Designing a Nanobody Against Alkyltransferase-like Protein 1

The target is bacterial alkyltransferase-like protein 1: MSVYNTIYEIVYQVPWGKVATYGQIAELANLGQKARLVGYALYKIPLETTEIPWHRVINAKGEISHSIWRKGTDYLQRSRLESEGIQFNSQGKINLSEYLWKPPV

The starting nanobody is: QVKLEESGGGLVQAGGSLRLSCAASGRIFDSYLMGWFRQTPGKERELVAAISWDGDFIHYADSVKGRFTISRDNAKSTVYLQMNSLKPEDTAVYYCAAGDVLSDYEYWGPGTQVTVSS

The site includes a helical stretch of the target bearing R36, G39, Y40, Y43 and K44, and a loop that runs through S65, H66 and S67 into helical I68 and W69. Each chain is numbered sequentially, without antibody conventions. All structures and binding outcomes here are computed predictions, not measurements. Each variant is made from the best design so far, the incumbent, and judged against it.

Q: Does V101I, in CDR3, leave the binder's affinity intact?

A: Yes, predicted affinity is about the same, and the incumbent stays. Valine rests against the target's R36 and Y40. Isoleucine keeps Y40, trades R36 for G39, Y43 and W69, and bonds to S67 through its backbone, all for no clear gain.

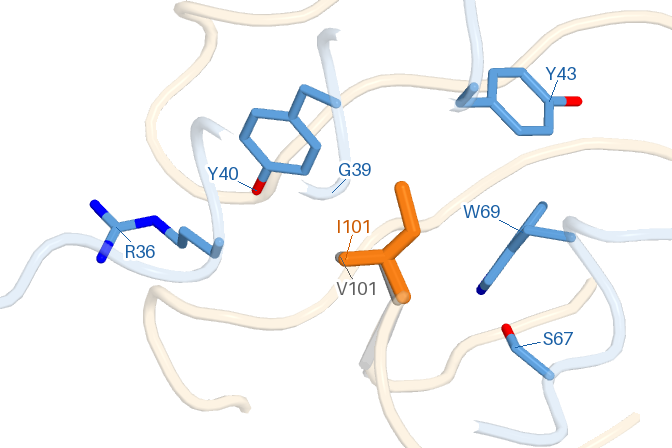
V101I beside target R36, Y40 and W69, with the old side chain gray, the new orange and the target blue. Each close-up shows one of several predicted models, with close polar atoms joined by dashes; only those that persist from model to model count as bonds in the text.

Q: Do L102G and S103N, in CDR3, strengthen or weaken the complex?

A: They weaken the modelled complex, and no reliable pose emerges. Binder L102 lies against target Y22, A35 and R36, while S103 only grazes the target's loop. Losing the leucine is the likelier cause, though neither change is isolated.

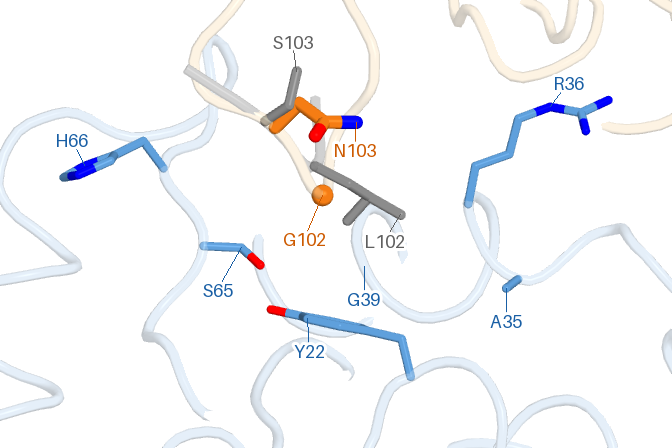
L102G and S103N near target Y22, R36 and S65.

Q: How would F57Y in CDR2, with V101L, change engagement with the target?

A: Predicted engagement weakens, and the binder's placement becomes uncertain. Its F57 meets target Y40, Y43 and K44, and its V101 meets R36 and Y40. The added hydroxyl or the altered branching may fit this helix poorly.

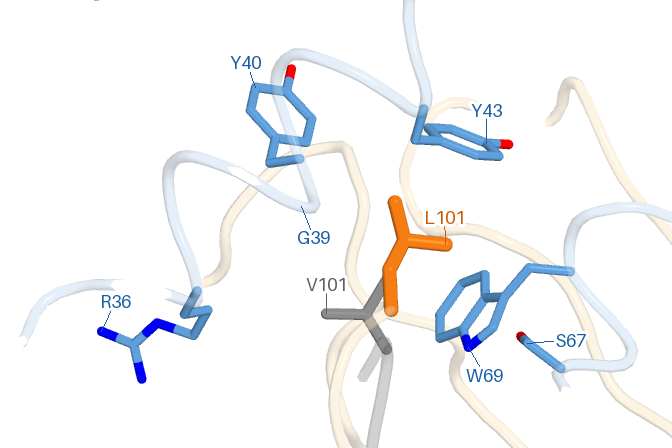
V101L among target R36, G39, Y40 and Y43.

Q: Do G99W and V101I, in CDR3, make the association less stable?

A: No, it is predicted to become more stable, and this variant becomes the incumbent. Glycine hardly reaches target W69, whereas tryptophan presses against it, and isoleucine adds G39 and W69 to valine's contacts. Since V101I alone is neutral, the tryptophan probably supplies the gain, perhaps with the isoleucine's help.

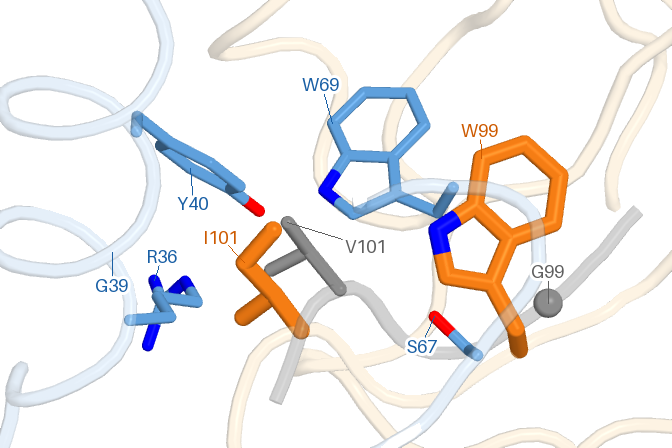
G99W and V101I by target R36, Y40 and W69.

Q: Does W99L damage binding?

A: It does; predicted binding suffers badly, with no dependable pose. Leucine is hydrophobic too, but it presumably cannot replace the broad, flat ring that tryptophan offers target W69.

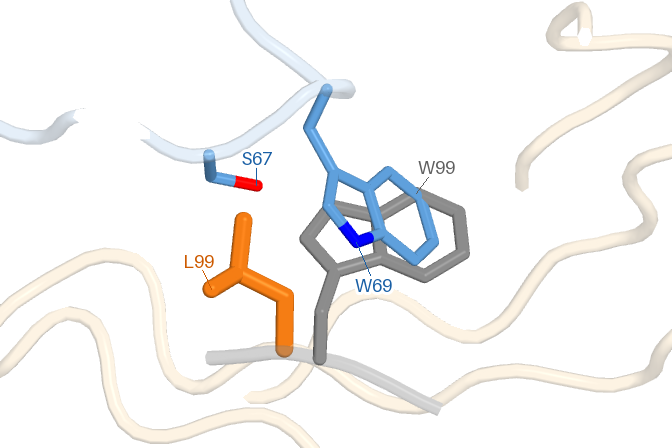
W99L beside target S67 and W69.

Q: Do D54E in CDR2 and D104T in CDR3 leave affinity intact?

A: Predicted affinity actually increases, and both changes carry forward. Binder position 54 still touches target R36 but loses its salt bridge, while binder D30 forms one. Threonine stays against target H66, giving up aspartate's hydrogen bonds to S65 and H66, and the backbone of binder L102 bonds to target N59. The benefit may lie in this rearrangement.

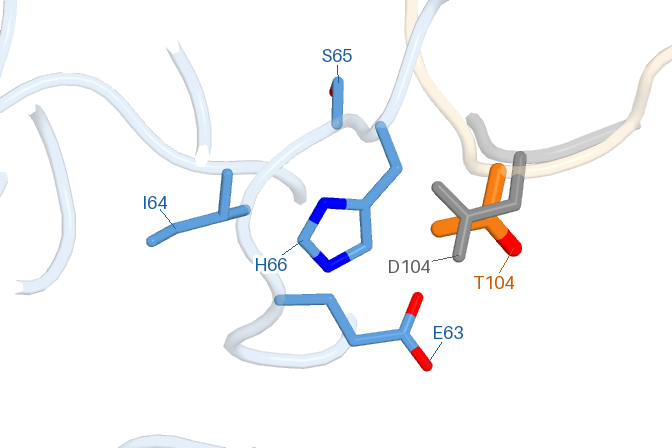
D104T near target S65 and H66.

Q: Do D56F in CDR2 and T104R strengthen or weaken the complex?

A: They weaken it greatly in the prediction, leaving the pose unsettled. Phenylalanine cannot keep binder D56's salt bridge to target R36, and a long, charged arginine replaces the threonine against target H66. Either could be responsible.

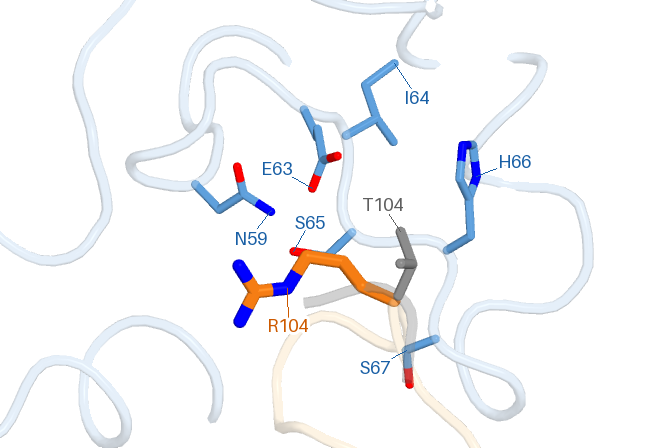
T104R, overlaid on the earlier pose, near target S65 and H66.

Q: How would F57W change engagement?

A: Computed engagement falls sharply. Phenylalanine touches target Y40, Y43, K44 and W69, but tryptophan keeps only the tyrosines, and the salt bridge to target R36 passes from binder D56 to E54. The larger ring seems to fit less well.

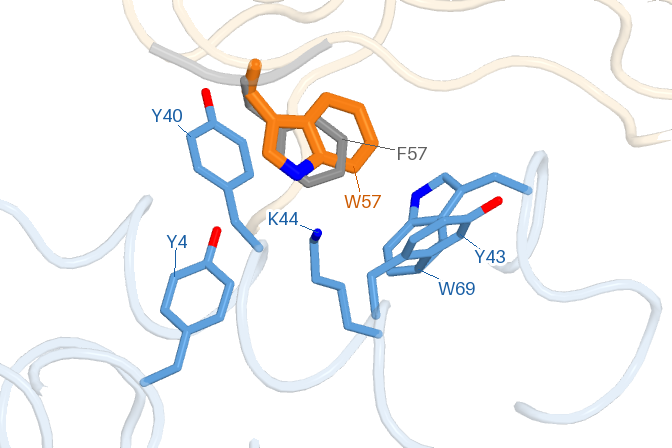
F57W among target Y40, Y43, K44 and W69.

Q: Do H59W in CDR2 and W99Y make the association less stable?

A: Yes, modelled stability drops. Tryptophan at 59 remains against target Y43 but loses histidine's hydrogen bond to it. Tyrosine at 99 keeps target W69, exchanges I68 for S67 and bonds to S65. We cannot divide the blame between them.

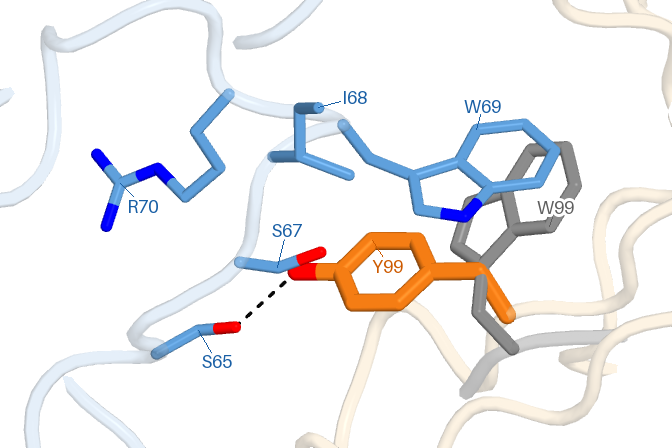
W99Y beside target S65, S67, I68 and W69.

Q: Does S103R damage binding?

A: It does; predicted binding suffers severely. Serine only brushes target N59, S65 and H66, while arginine brings its positive charge near target K61. Both repulsion and bulk may contribute.

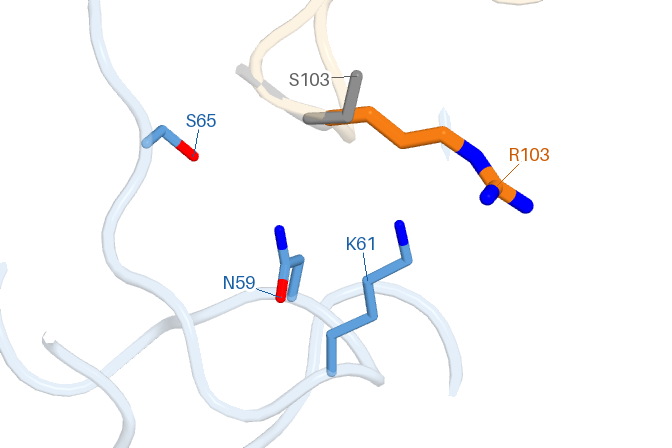
S103R near target N59, K61 and S65.

Q: Do D30N in CDR1 and S52Y in CDR2 leave affinity intact?

A: No, expected affinity drops steeply, and no trustworthy pose remains. Asparagine lacks the charge that pairs binder D30 with target R36, and tyrosine may be too large where serine meets target Y40.

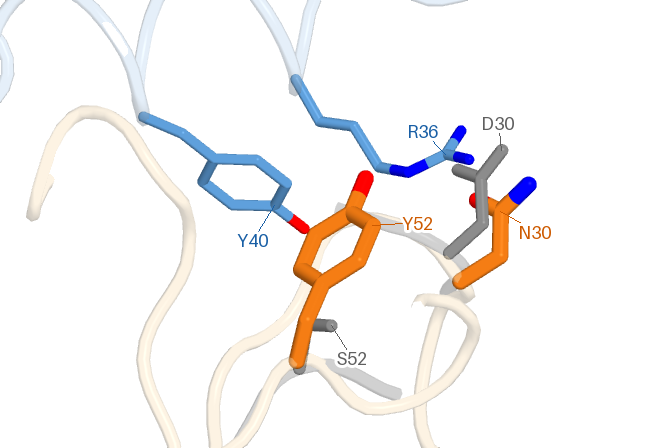
D30N and S52Y, overlaid on the earlier pose, by target R36 and Y40.

Q: Does S103H strengthen or weaken the complex?

A: It greatly weakens the predicted complex, whose arrangement becomes uncertain. Histidine is usually neutral, so charge alone is unlikely to explain this position. Serine's light touch on the target's loop may conceal a need for something small.

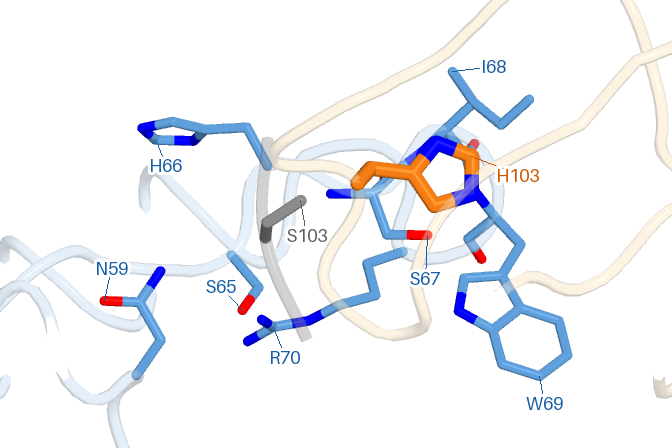
S103H, overlaid on the earlier pose, near target N59, S65 and H66.

Q: How would D56Y change engagement?

A: Modelled engagement becomes much weaker. Tyrosine trades the salt bridge to target R36 for contact with L37 and Y40, and binder F57 leaves target Y43. Binder E54 picks up a bridge to R36, but apparently cannot stand in for the aspartate.

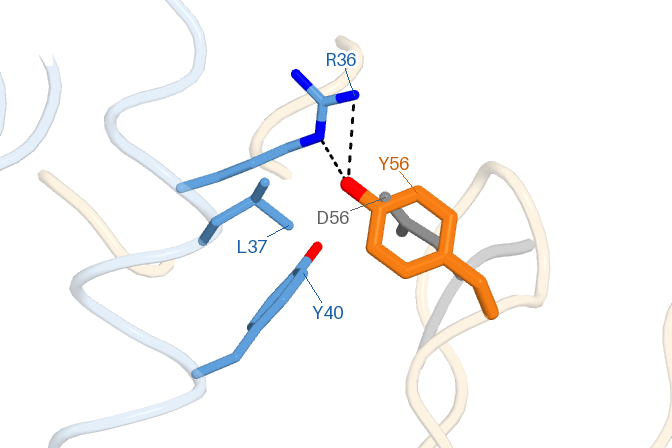
D56Y beside target R36, L37 and Y40.

Q: Does Y105K, in CDR3, make the association less stable?

A: No, computed stability rises, and this is the new incumbent. Tyrosine scarcely touches target K61, and lysine has no lasting partner, so direct contacts do not explain the gain. Elsewhere, binder D30 adds packing against target R36 and a backbone bond to Y40, while binder A97 meets target W69 as binder F57 and I101 leave it.

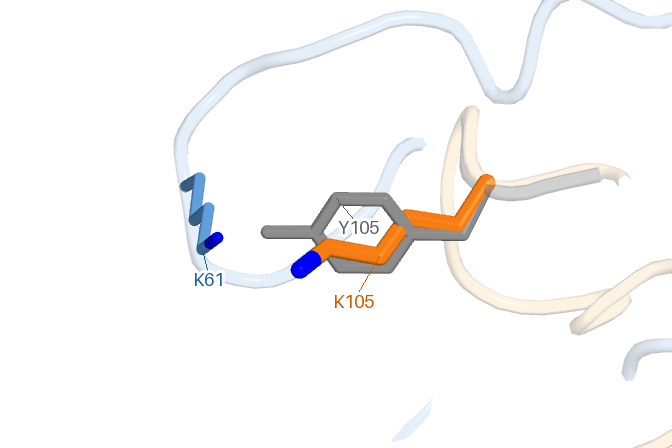
Y105K with target K61.

Q: Does W99G damage binding?

A: It does; predicted binding suffers heavily. Tryptophan now spans target Y43, S67, W69 and R70, whereas glycine offers only a backbone bond to W69. Binder D30 also loses its contacts. This reversal isolates the tryptophan's importance.

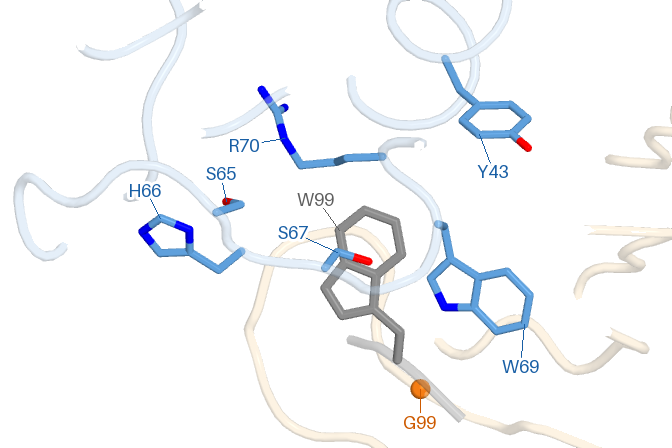
W99G among target Y43, S67, W69 and R70.

Q: Do A97N and I101T, in CDR3, leave affinity intact?

A: No, predicted affinity plunges, and the binder finds no convincing placement. Alanine sits against target W69, and isoleucine against G39 and Y40. Both changes bring polar groups into nonpolar contacts, a plausible cost at either position.

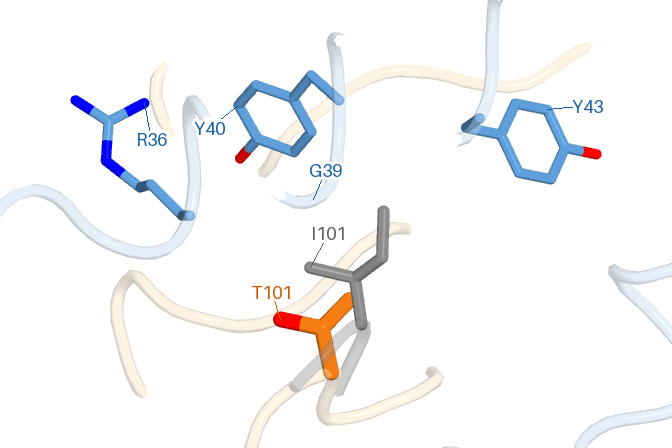
I101T, overlaid on the earlier pose, near target G39 and Y40.

Q: Does A97G strengthen or weaken the complex?

A: It weakens the modelled complex. Without alanine's methyl group, this position hardly reaches target W69. Binder W108 gains contact with that ring, but seemingly does not make up the loss.

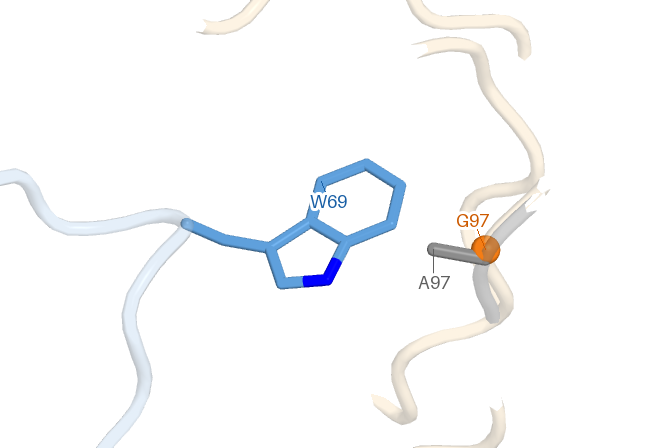
A97G beside target W69.

Q: How would S31R and Y32Q, in CDR1, change engagement?

A: Predicted engagement weakens greatly. Both original residues graze target Y40, and neither replacement finds a steady partner. Their neighbour D30 loses target R36 and Y40, suggesting that the loop or the whole binder shifts.

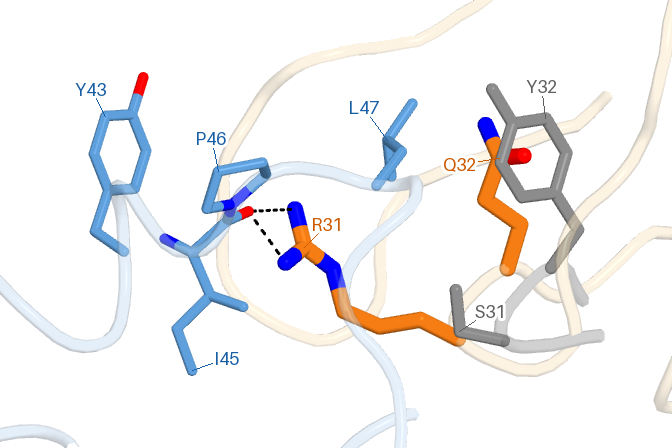
S31R and Y32Q, with the old binder overlaid on the new pose, near target Y43, I45, P46 and L47.

Q: Does D30G make the association less stable?

A: No, predicted stability is about the same, and the incumbent stays. Glycine loses the packing and salt bridge with target R36 but keeps the backbone bond to Y40. The side chain appears dispensable here.

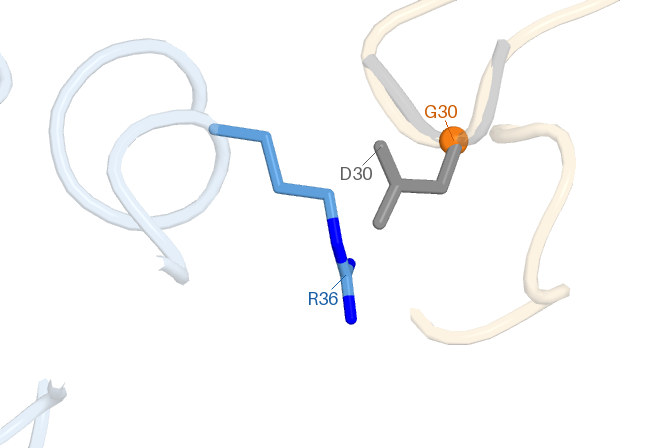
D30G beside target R36.

The best design overall carries D54E, G99W, V101I, D104T and Y105K: QVKLEESGGGLVQAGGSLRLSCAASGRIFDSYLMGWFRQTPGKERELVAAISWEGDFIHYADSVKGRFTISRDNAKSTVYLQMNSLKPEDTAVYYCAAWDILSTKEYWGPGTQVTVSS

It is predicted to bind far better than the start, with moderate confidence in the modelled interface.

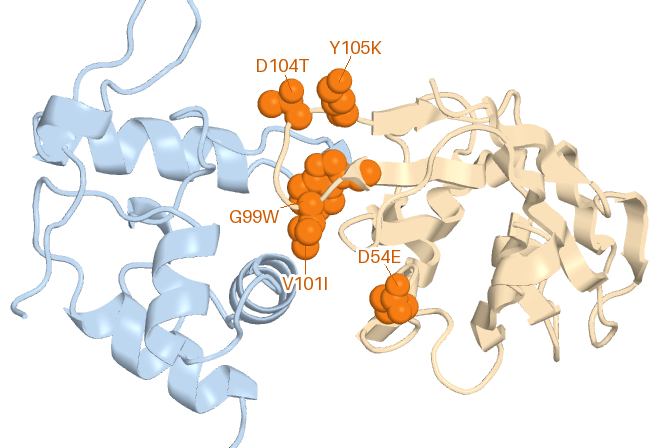
The final complex, with the target pale blue, the binder pale orange and the changed side chains as orange spheres.

What does this target want? The predictions favor nonpolar packing around its W69, Y40 and Y43. On the binder, that means tryptophan at 99, alanine at 97 and phenylalanine at 57, supported by L33, F37, L47, A50, H59 and I101, with L102 reaching target Y22, A35 and R36. They also favor aspartate at binder position 56 to pair with target R36, whereas the charge at 30 seems optional.

The predictions disfavor shrinking binder positions 97 or 99, enlarging the ring at 57, making 56 aromatic, or replacing the small serine at 103 with something bulky. Paired changes suggest, less firmly, keeping 97 and 101 nonpolar and leaving S31, Y32 and L102 alone.